Researcher: The target is a bacterial DUF1905 domain-containing protein: MLRYEMRAEIWVYPGKGGWHFVTLPVEFAARIKAAMAGLARPWGSLGITAAIGKTKWQTSLFPDKASGSLLLPVKASVRQREGLKAGDSPTLTIEVEL

The starting antibody Fv, numbered sequentially along each chain, is: VH: QVQLVQSGAEVKKPGSSVKVSCKASGGSISTNDVSWVRQAPGQGLEWMGWIIPISGMKNYAQKFQGRVIITADESSNTAYMELNSLKSEDTAVYYCAKEVDVTTSSGSSTSLDALVIWGQGTMVTVSS VL: DIVLTQTPLSLPVSLGDQASISCRSSQSIDPDEDDSFLHWYLQKPGQSPKLLIYKFSNRFSGVPDRFSGSGSGTDFTLKISRVEAEDLGVYFCSQTSMEEGITFGAGTKLELK

Modeller: Every structure and binding outcome here comes from prediction rather than measurement.

Researcher: What does L:Asp35Ala do in the light chain's CDR-L1?

Modeller: Predicted binding is greatly reduced, so the starting design remains the template. L:Asp35 forms a salt bridge with the target's Arg79, hydrogen-bonds to the Ala76 backbone and rests against Gly18 and Ala76. Alanine cannot make those polar bonds, which probably explains why no reliable complex emerges.

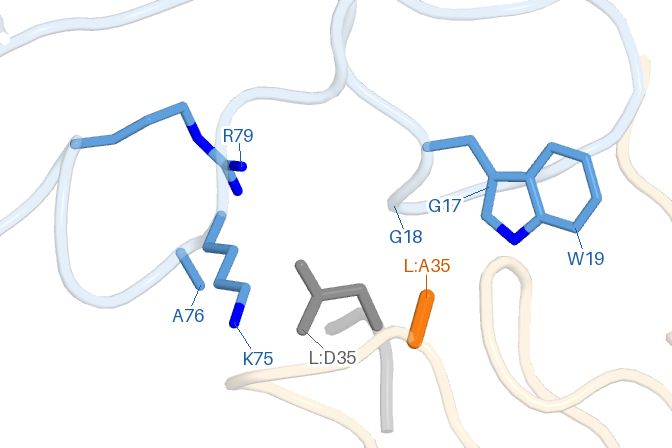
L:Asp35Ala near Gly18, Ala76 and Arg79, with the old side chain gray, the new one orange and target residues blue. The close-ups each come from a single predicted structure, whose polar contacts are dashed; the text counts only contacts that most of the models share.

Researcher: And L:Asp35Glu together with L:Met98Leu in CDR-L3?

Modeller: Predicted affinity rises, and both enter the template. Glutamate preserves the aspartate's contacts. Leucine keeps methionine's nonpolar packing against Trp19, Phe21 and Phe62 and adds Pro73. H:Ser111 now meets Lys16, while L:Asp34 loses Gly18 and Arg79. Fuller packing may help, but the two substitutions cannot be credited separately.

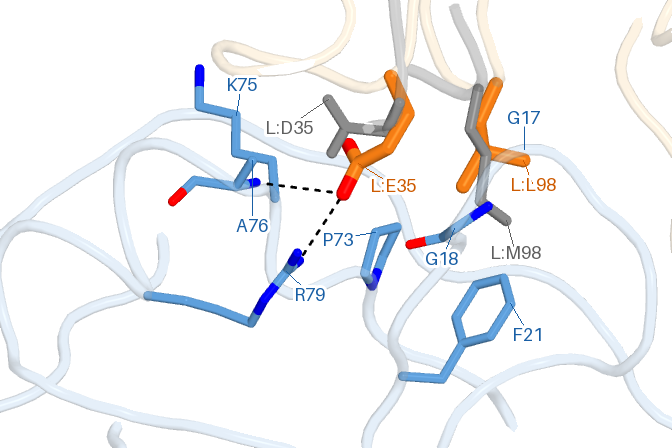
L:Asp35Glu and L:Met98Leu with Phe21, Pro73, Ala76 and Arg79.

Researcher: What about L:Glu33Leu in CDR-L1?

Modeller: Predicted binding is improved, and the leucine is carried forward. The glutamate's hydrogen bonds with Ser77 give way to packing on helical Ala76. L:Asp34 regains Gly18 and bonds to its backbone, though H:Ile52 leaves Tyr13. A nonpolar side chain plausibly suits alanine's methyl group, and may help the loop settle.

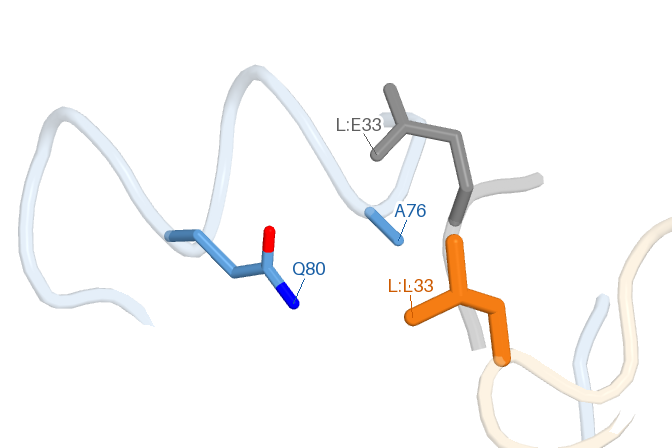
L:Glu33Leu beside Ala76 and Gln80, with the old binder laid onto the new pose.

Researcher: How does L:Glu35Ile fare?

Modeller: It comes out far behind in the prediction and is dropped. The glutamate lies against Lys75 and Ala76, bonding to the Ala76 backbone and pairing with Arg79. Isoleucine offers bulk without charge and, like alanine, yields no dependable pose. That suggests the carboxylate is what counts.

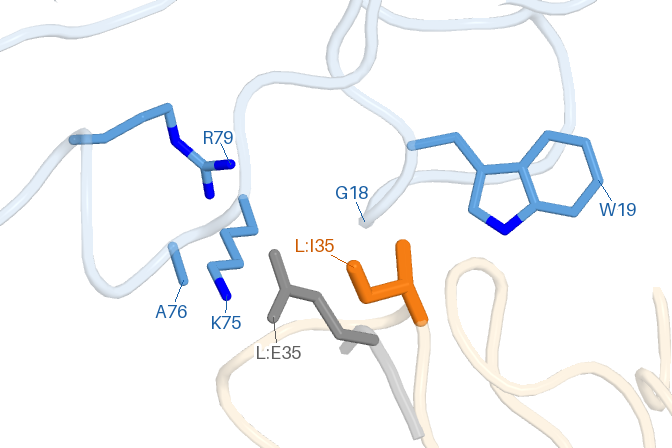
L:Glu35Ile near Lys75, Ala76 and Arg79, with the variant laid onto the template's pose.

Researcher: Suppose H:Ile54Phe in CDR-H2 joins L:Leu98Ile and L:Glu99Met in CDR-L3?

Modeller: Predicted binding is much weaker, and the template stands. H:Ile54 only grazes Lys65, but L:Leu98 sits against the aromatic patch, and L:Glu99 bonds to Thr59 and packs against Pro73. Methionine would forfeit that bond, and isoleucine's earlier branching might fit poorly. Without a credible complex, the cause stays open.

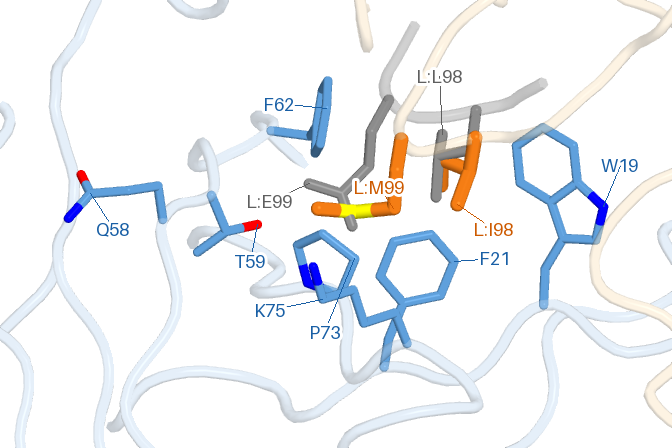
L:Glu99Met and L:Leu98Ile with Trp19, Phe21, Thr59, Phe62 and Pro73.

Researcher: What happens with H:Met57Leu in CDR-H2, L:Leu33Asn and L:Glu35Gln?

Modeller: Predicted affinity falls sharply, and none is kept. In the template, H:Met57 spans Tyr13, Trp19, Phe21, Phe62 and Leu71, which branched leucine may struggle to match. Asparagine puts a polar group by Ala76, and glutamine removes the charge facing Arg79. No trustworthy pose results, and any of these could be responsible.

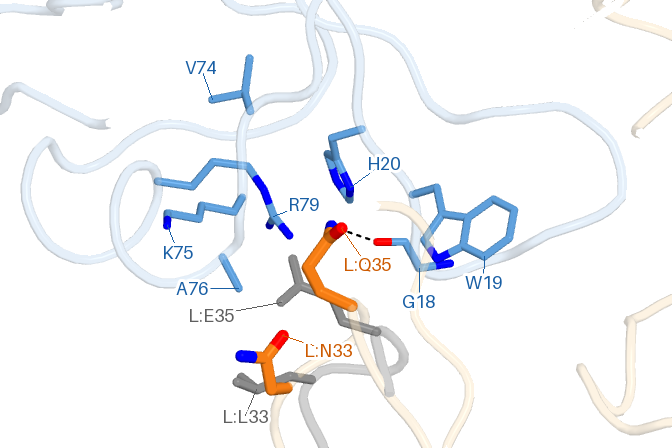
L:Glu35Gln and L:Leu33Asn near Lys75, Ala76 and Arg79.

Researcher: And H:Trp50Phe with H:Pro53His, both in CDR-H2?

Modeller: The pair is predicted to be damaging and is set aside. Tryptophan touches both Trp19 and Phe62, whereas the smaller phenylalanine reaches only Trp19. Histidine keeps proline's backbone hydrogen bond to Lys65, and H:Ile52 and H:Ser55 pick up Tyr13. Lost aromatic packing is a plausible cause, though removing proline could also loosen the loop.

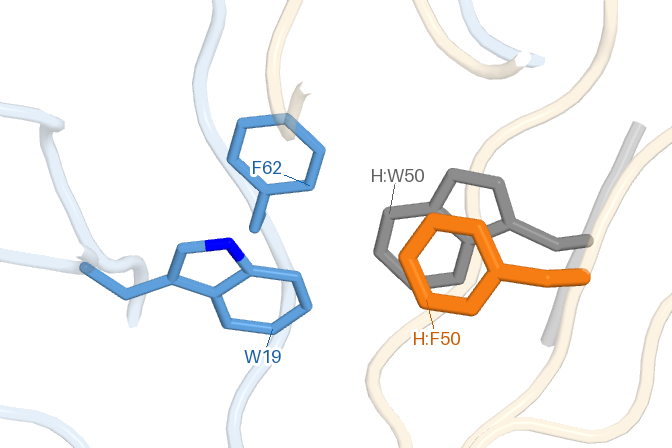
H:Trp50Phe with Trp19 and Phe62.

Researcher: How about H:Ile54Phe with H:Asn59Asp in CDR-H2 and L:Glu99Asp?

Modeller: Predicted binding is greatly reduced, leaving the template as it is. H:Asn59 bonds to Ser45 and lies against Phe62, where a charge may be unwelcome. A shorter acid at L:99 might miss Thr59. No convincing pose is found. Round five also changes H:54 and L:99 together, so neither can be singled out.

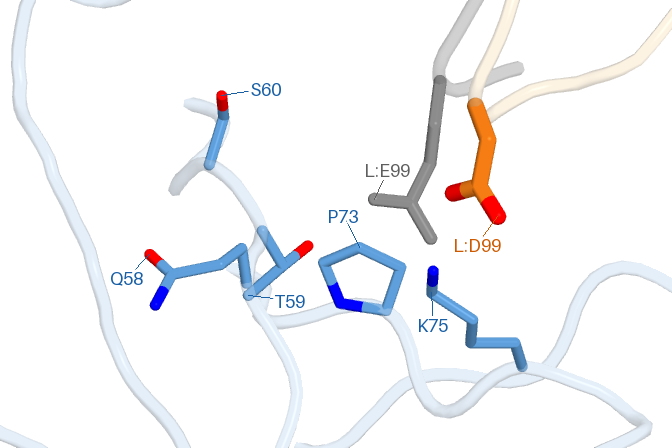
L:Glu99Asp near Thr59, Pro73 and Lys75.

Researcher: What does H:Ser111Asp do alone in CDR-H3?

Modeller: Predicted binding is essentially unchanged, so it is not adopted. Aspartate keeps serine's backbone bond with Gly15 and its packing on Lys16, and adds a salt bridge to that lysine. The template already offers Lys16 the acids H:Asp33, H:Glu99 and H:Asp113, so another may add little.

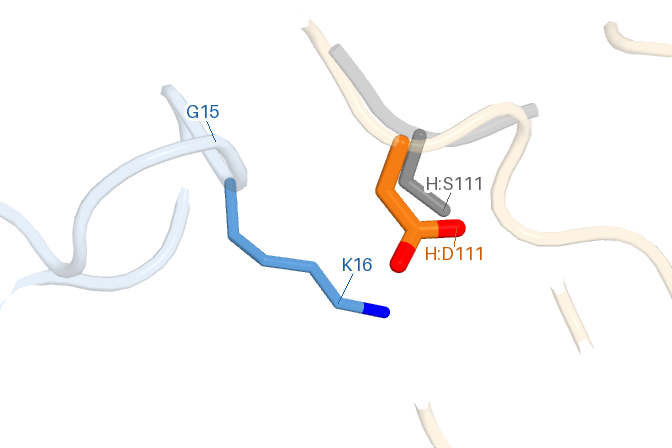
H:Ser111Asp beside Gly15 and Lys16.

Researcher: And H:Ser111Asp combined with H:Asp33Ile in CDR-H1 and H:Ile54Lys?

Modeller: This comes out ahead in the prediction, and all three join the template. H:33 trades its Lys16 salt bridge for packing on Trp19. H:Asp111 pairs with Lys16, giving up serine's Gly15 bond, and H:Asn32 gains a hydrogen bond to Lys16. H:54 still only brushes Lys65. Perhaps moving the acid frees H:33 for useful nonpolar contact, but the isoleucine is never tested alone.

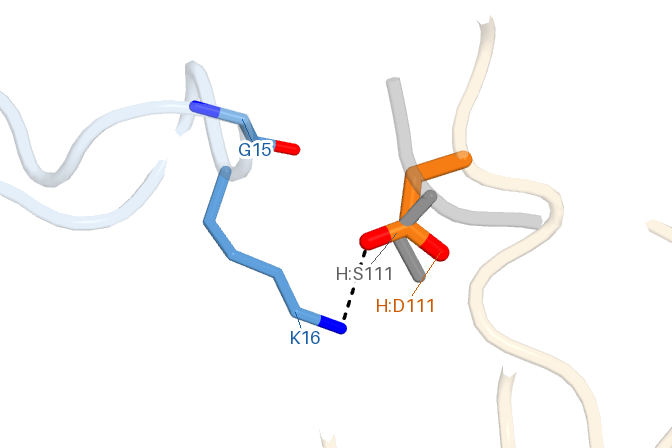
H:Ser111Asp with Gly15 and Lys16.

Researcher: What comes of H:Gly56Arg in CDR-H2, with L:Leu33Phe and L:Asp34Asn in CDR-L1?

Modeller: Predicted binding is weaker, so they are discarded. Where glycine hardly meets the target, arginine brings positive charge against Lys65, and H:Pro53 loses its bond to that residue. Phenylalanine rests on Ser77 instead of Ala76, and asparagine loses aspartate's hold on Gly18. Repulsion and a poorer CDR-L1 fit may both contribute.

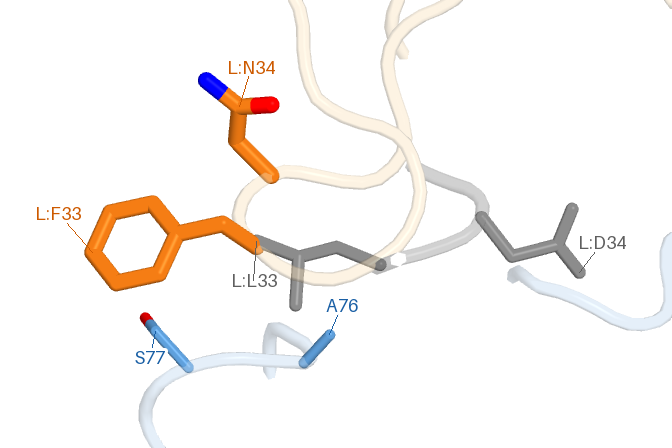
L:Leu33Phe and L:Asp34Asn near Ala76 and Ser77, with the old binder laid onto the new pose.

Researcher: What about H:Lys54Asn, H:Ser55Ala and L:Asp34Glu?

Modeller: They are predicted to be tolerated, without displacing the template. H:54 stays peripheral, and alanine retains serine's bond with Lys65, which uses only backbone atoms. L:Glu34 loses the Gly18 hydrogen bond and merely skims the loop, while H:Asp111 gains a backbone bond with Gly15. These side chains seem to allow some latitude.

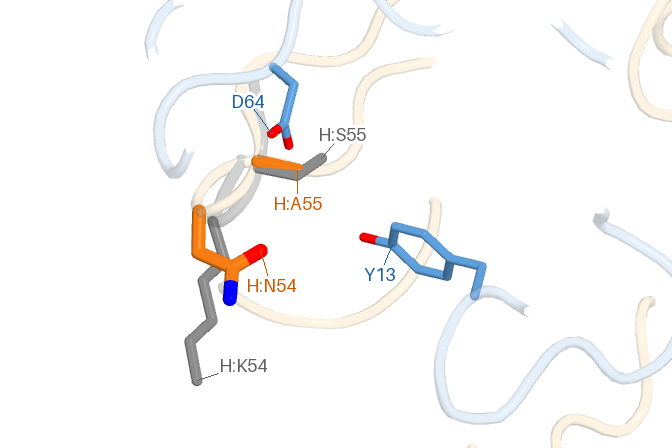
H:Ser55Ala and H:Lys54Asn near Tyr13 and Asp64.

Researcher: And H:Asp111Thr by itself?

Modeller: Predicted affinity holds about level, and the template keeps aspartate. Threonine touches Lys16 without a salt bridge, again suggesting that this charge is dispensable. H:Asn32 also loses Lys16, H:Lys58 loses Gly44 and H:Asn59 loses Ser45. The same losses occur in the previous round, so those contacts appear to matter little.

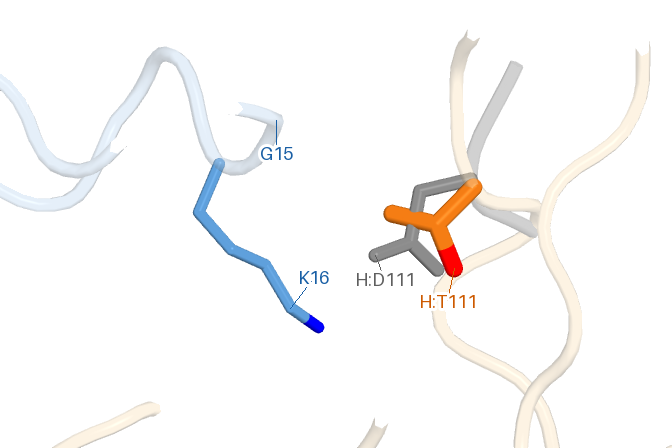
H:Asp111Thr beside Gly15 and Lys16.

Researcher: How do H:Asp113Asn in CDR-H3 and L:Leu98Arg fare?

Modeller: The prediction puts them far behind, and neither is kept. Asparagine gives up the Lys16 salt bridge. Arginine keeps Trp19 but abandons Phe21, Phe62 and Pro73, bonding to the Lys16 backbone with its charge close to the lysine's. H:Ile33 and H:Ile52 also leave Trp19. Both charge pairing and nonpolar packing appear to suffer.

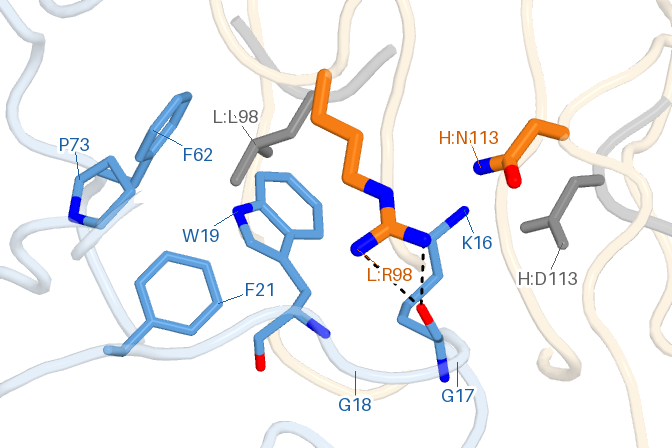
L:Leu98Arg and H:Asp113Asn with Lys16, Trp19, Phe21, Phe62 and Pro73.

Researcher: Suppose the substitutions are H:Pro53Glu, H:Asp113Trp and L:Leu98Tyr?

Modeller: Predicted binding is much weaker, so the template stays. Glutamate adds a salt bridge with Lys65, while tryptophan exchanges the one with Lys16 for packing on Trp19. Tyrosine keeps most of leucine's partners and bonds to the His20 backbone, but loses Phe62. The new contacts apparently do not repay the losses.

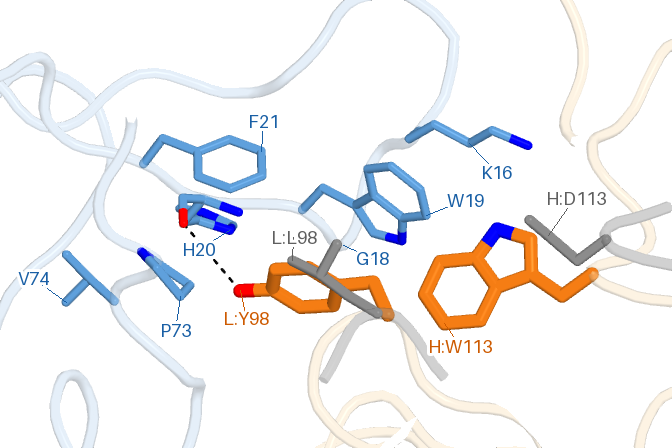
L:Leu98Tyr and H:Asp113Trp with Lys16, Trp19, His20, Phe21 and Pro73.

Researcher: What does L:Leu98Lys do alone?

Modeller: Predicted affinity falls steeply, and leucine is retained. Lysine touches only Trp19, losing Phe21, Phe62 and Pro73, and H:Tyr60 slips off Gly44 as H:Gln65 moves in. This substitution isolates L:98, and the likely explanation is that a charged tip suits this nonpolar patch poorly.

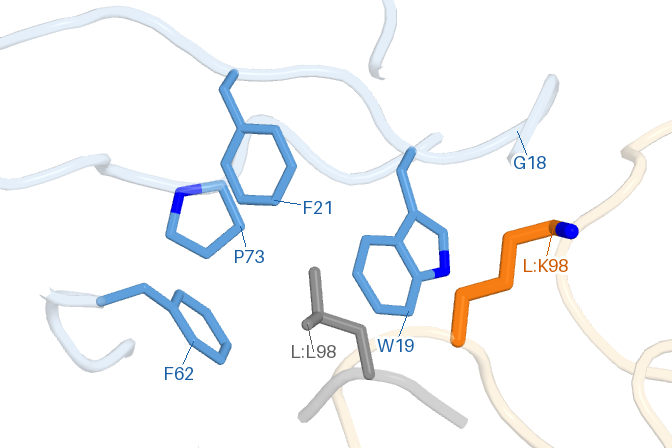
L:Leu98Lys with Trp19, Phe21, Phe62 and Pro73.

Researcher: And H:Asp111Glu, H:Asp113Ser and L:Leu98Pro?

Modeller: The set is predicted to be severely damaging and is left out. H:Glu111 still pairs with Lys16 and adds a bond to the Gly17 backbone, but H:Ser113 loses its predecessor's salt bridge. Compact proline reaches only Trp19. That resembles the lysine result, though the lost acid may contribute too.

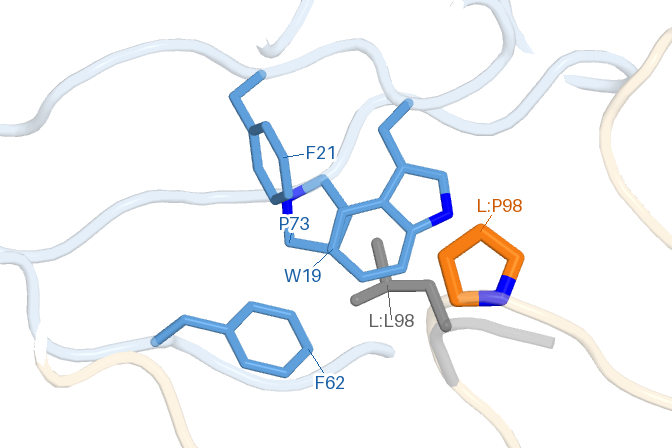
L:Leu98Pro with Trp19, Phe21, Phe62 and Pro73.

Researcher: What about L:Leu33Glu, L:Glu35Asp and L:Leu98Phe?

Modeller: Predicted binding is reduced, and the template is unchanged. L:Glu33 only grazes the helix. L:Asp35 turns from Ala76 and Arg79 toward Gly17, Gly18 and Trp19. Phenylalanine keeps all of leucine's partners, although H:Trp50 loses Phe62 and H:Met57 loses Leu71. Undoing leucine at L:33 could account for some of the decline, as could crowding by the larger ring.

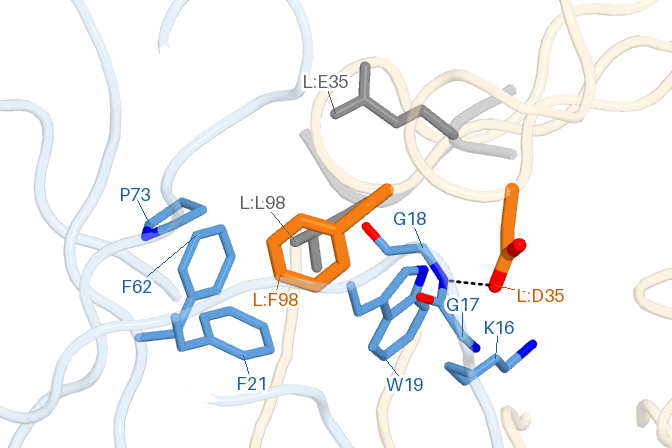
L:Leu98Phe and L:Glu35Asp with Gly17, Gly18, Trp19, Phe21, Phe62 and Pro73.

Researcher: Which design is best overall?

Modeller: The template from round ten, carrying H:Asp33Ile, H:Ile54Lys, H:Ser111Asp, L:Glu33Leu, L:Asp35Glu and L:Met98Leu. Its interface is modelled with confidence, and its predicted binding is far stronger than the starting design's.

Its sequence is: VH: QVQLVQSGAEVKKPGSSVKVSCKASGGSISTNIVSWVRQAPGQGLEWMGWIIPKSGMKNYAQKFQGRVIITADESSNTAYMELNSLKSEDTAVYYCAKEVDVTTSSGSSTDLDALVIWGQGTMVTVSS VL: DIVLTQTPLSLPVSLGDQASISCRSSQSIDPDLDESFLHWYLQKPGQSPKLLIYKFSNRFSGVPDRFSGSGSGTDFTLKISRVEAEDLGVYFCSQTSLEEGITFGAGTKLELK

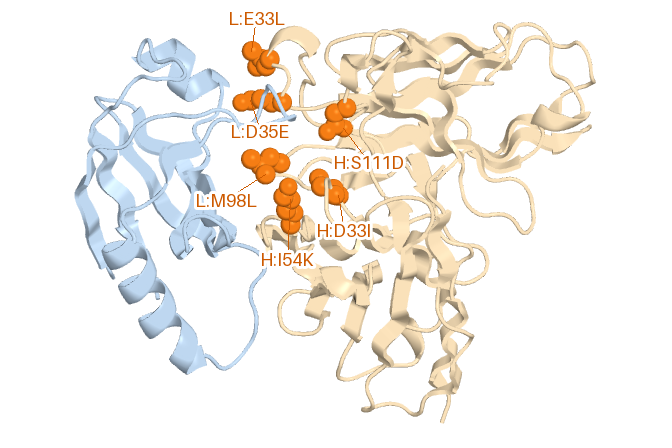
The final complex, with the target pale blue, the binder pale orange and side chains that differ from the start as orange spheres.

Researcher: So what does this target want from a binder?

Modeller: The predictions favor nonpolar coverage of Trp19, Phe21, Phe62 and Pro73, with acids at the nearby basic residues. Single substitutions most clearly support an acid at L:35 facing Arg79 and the Ala76 backbone, leucine over glutamate at L:33 against Ala76, and leucine over lysine at L:98.

Less directly, they favor keeping H:Trp50, H:Met57 and H:Ile33 on the aromatic patch, H:Glu99 and H:Asp113 at Lys16, and L:Glu99 at Thr59. H:111 accepts several small polar side chains, and H:54 and H:55 seem to allow modest changes.

They disfavor removing the L:35 acid or putting positive charge at L:98. From combined substitutions only, they also caution against proline or tyrosine at L:98 and arginine at H:56 beside Lys65. An extra salt bridge at the already well-served Lys16 brings no predicted gain by itself.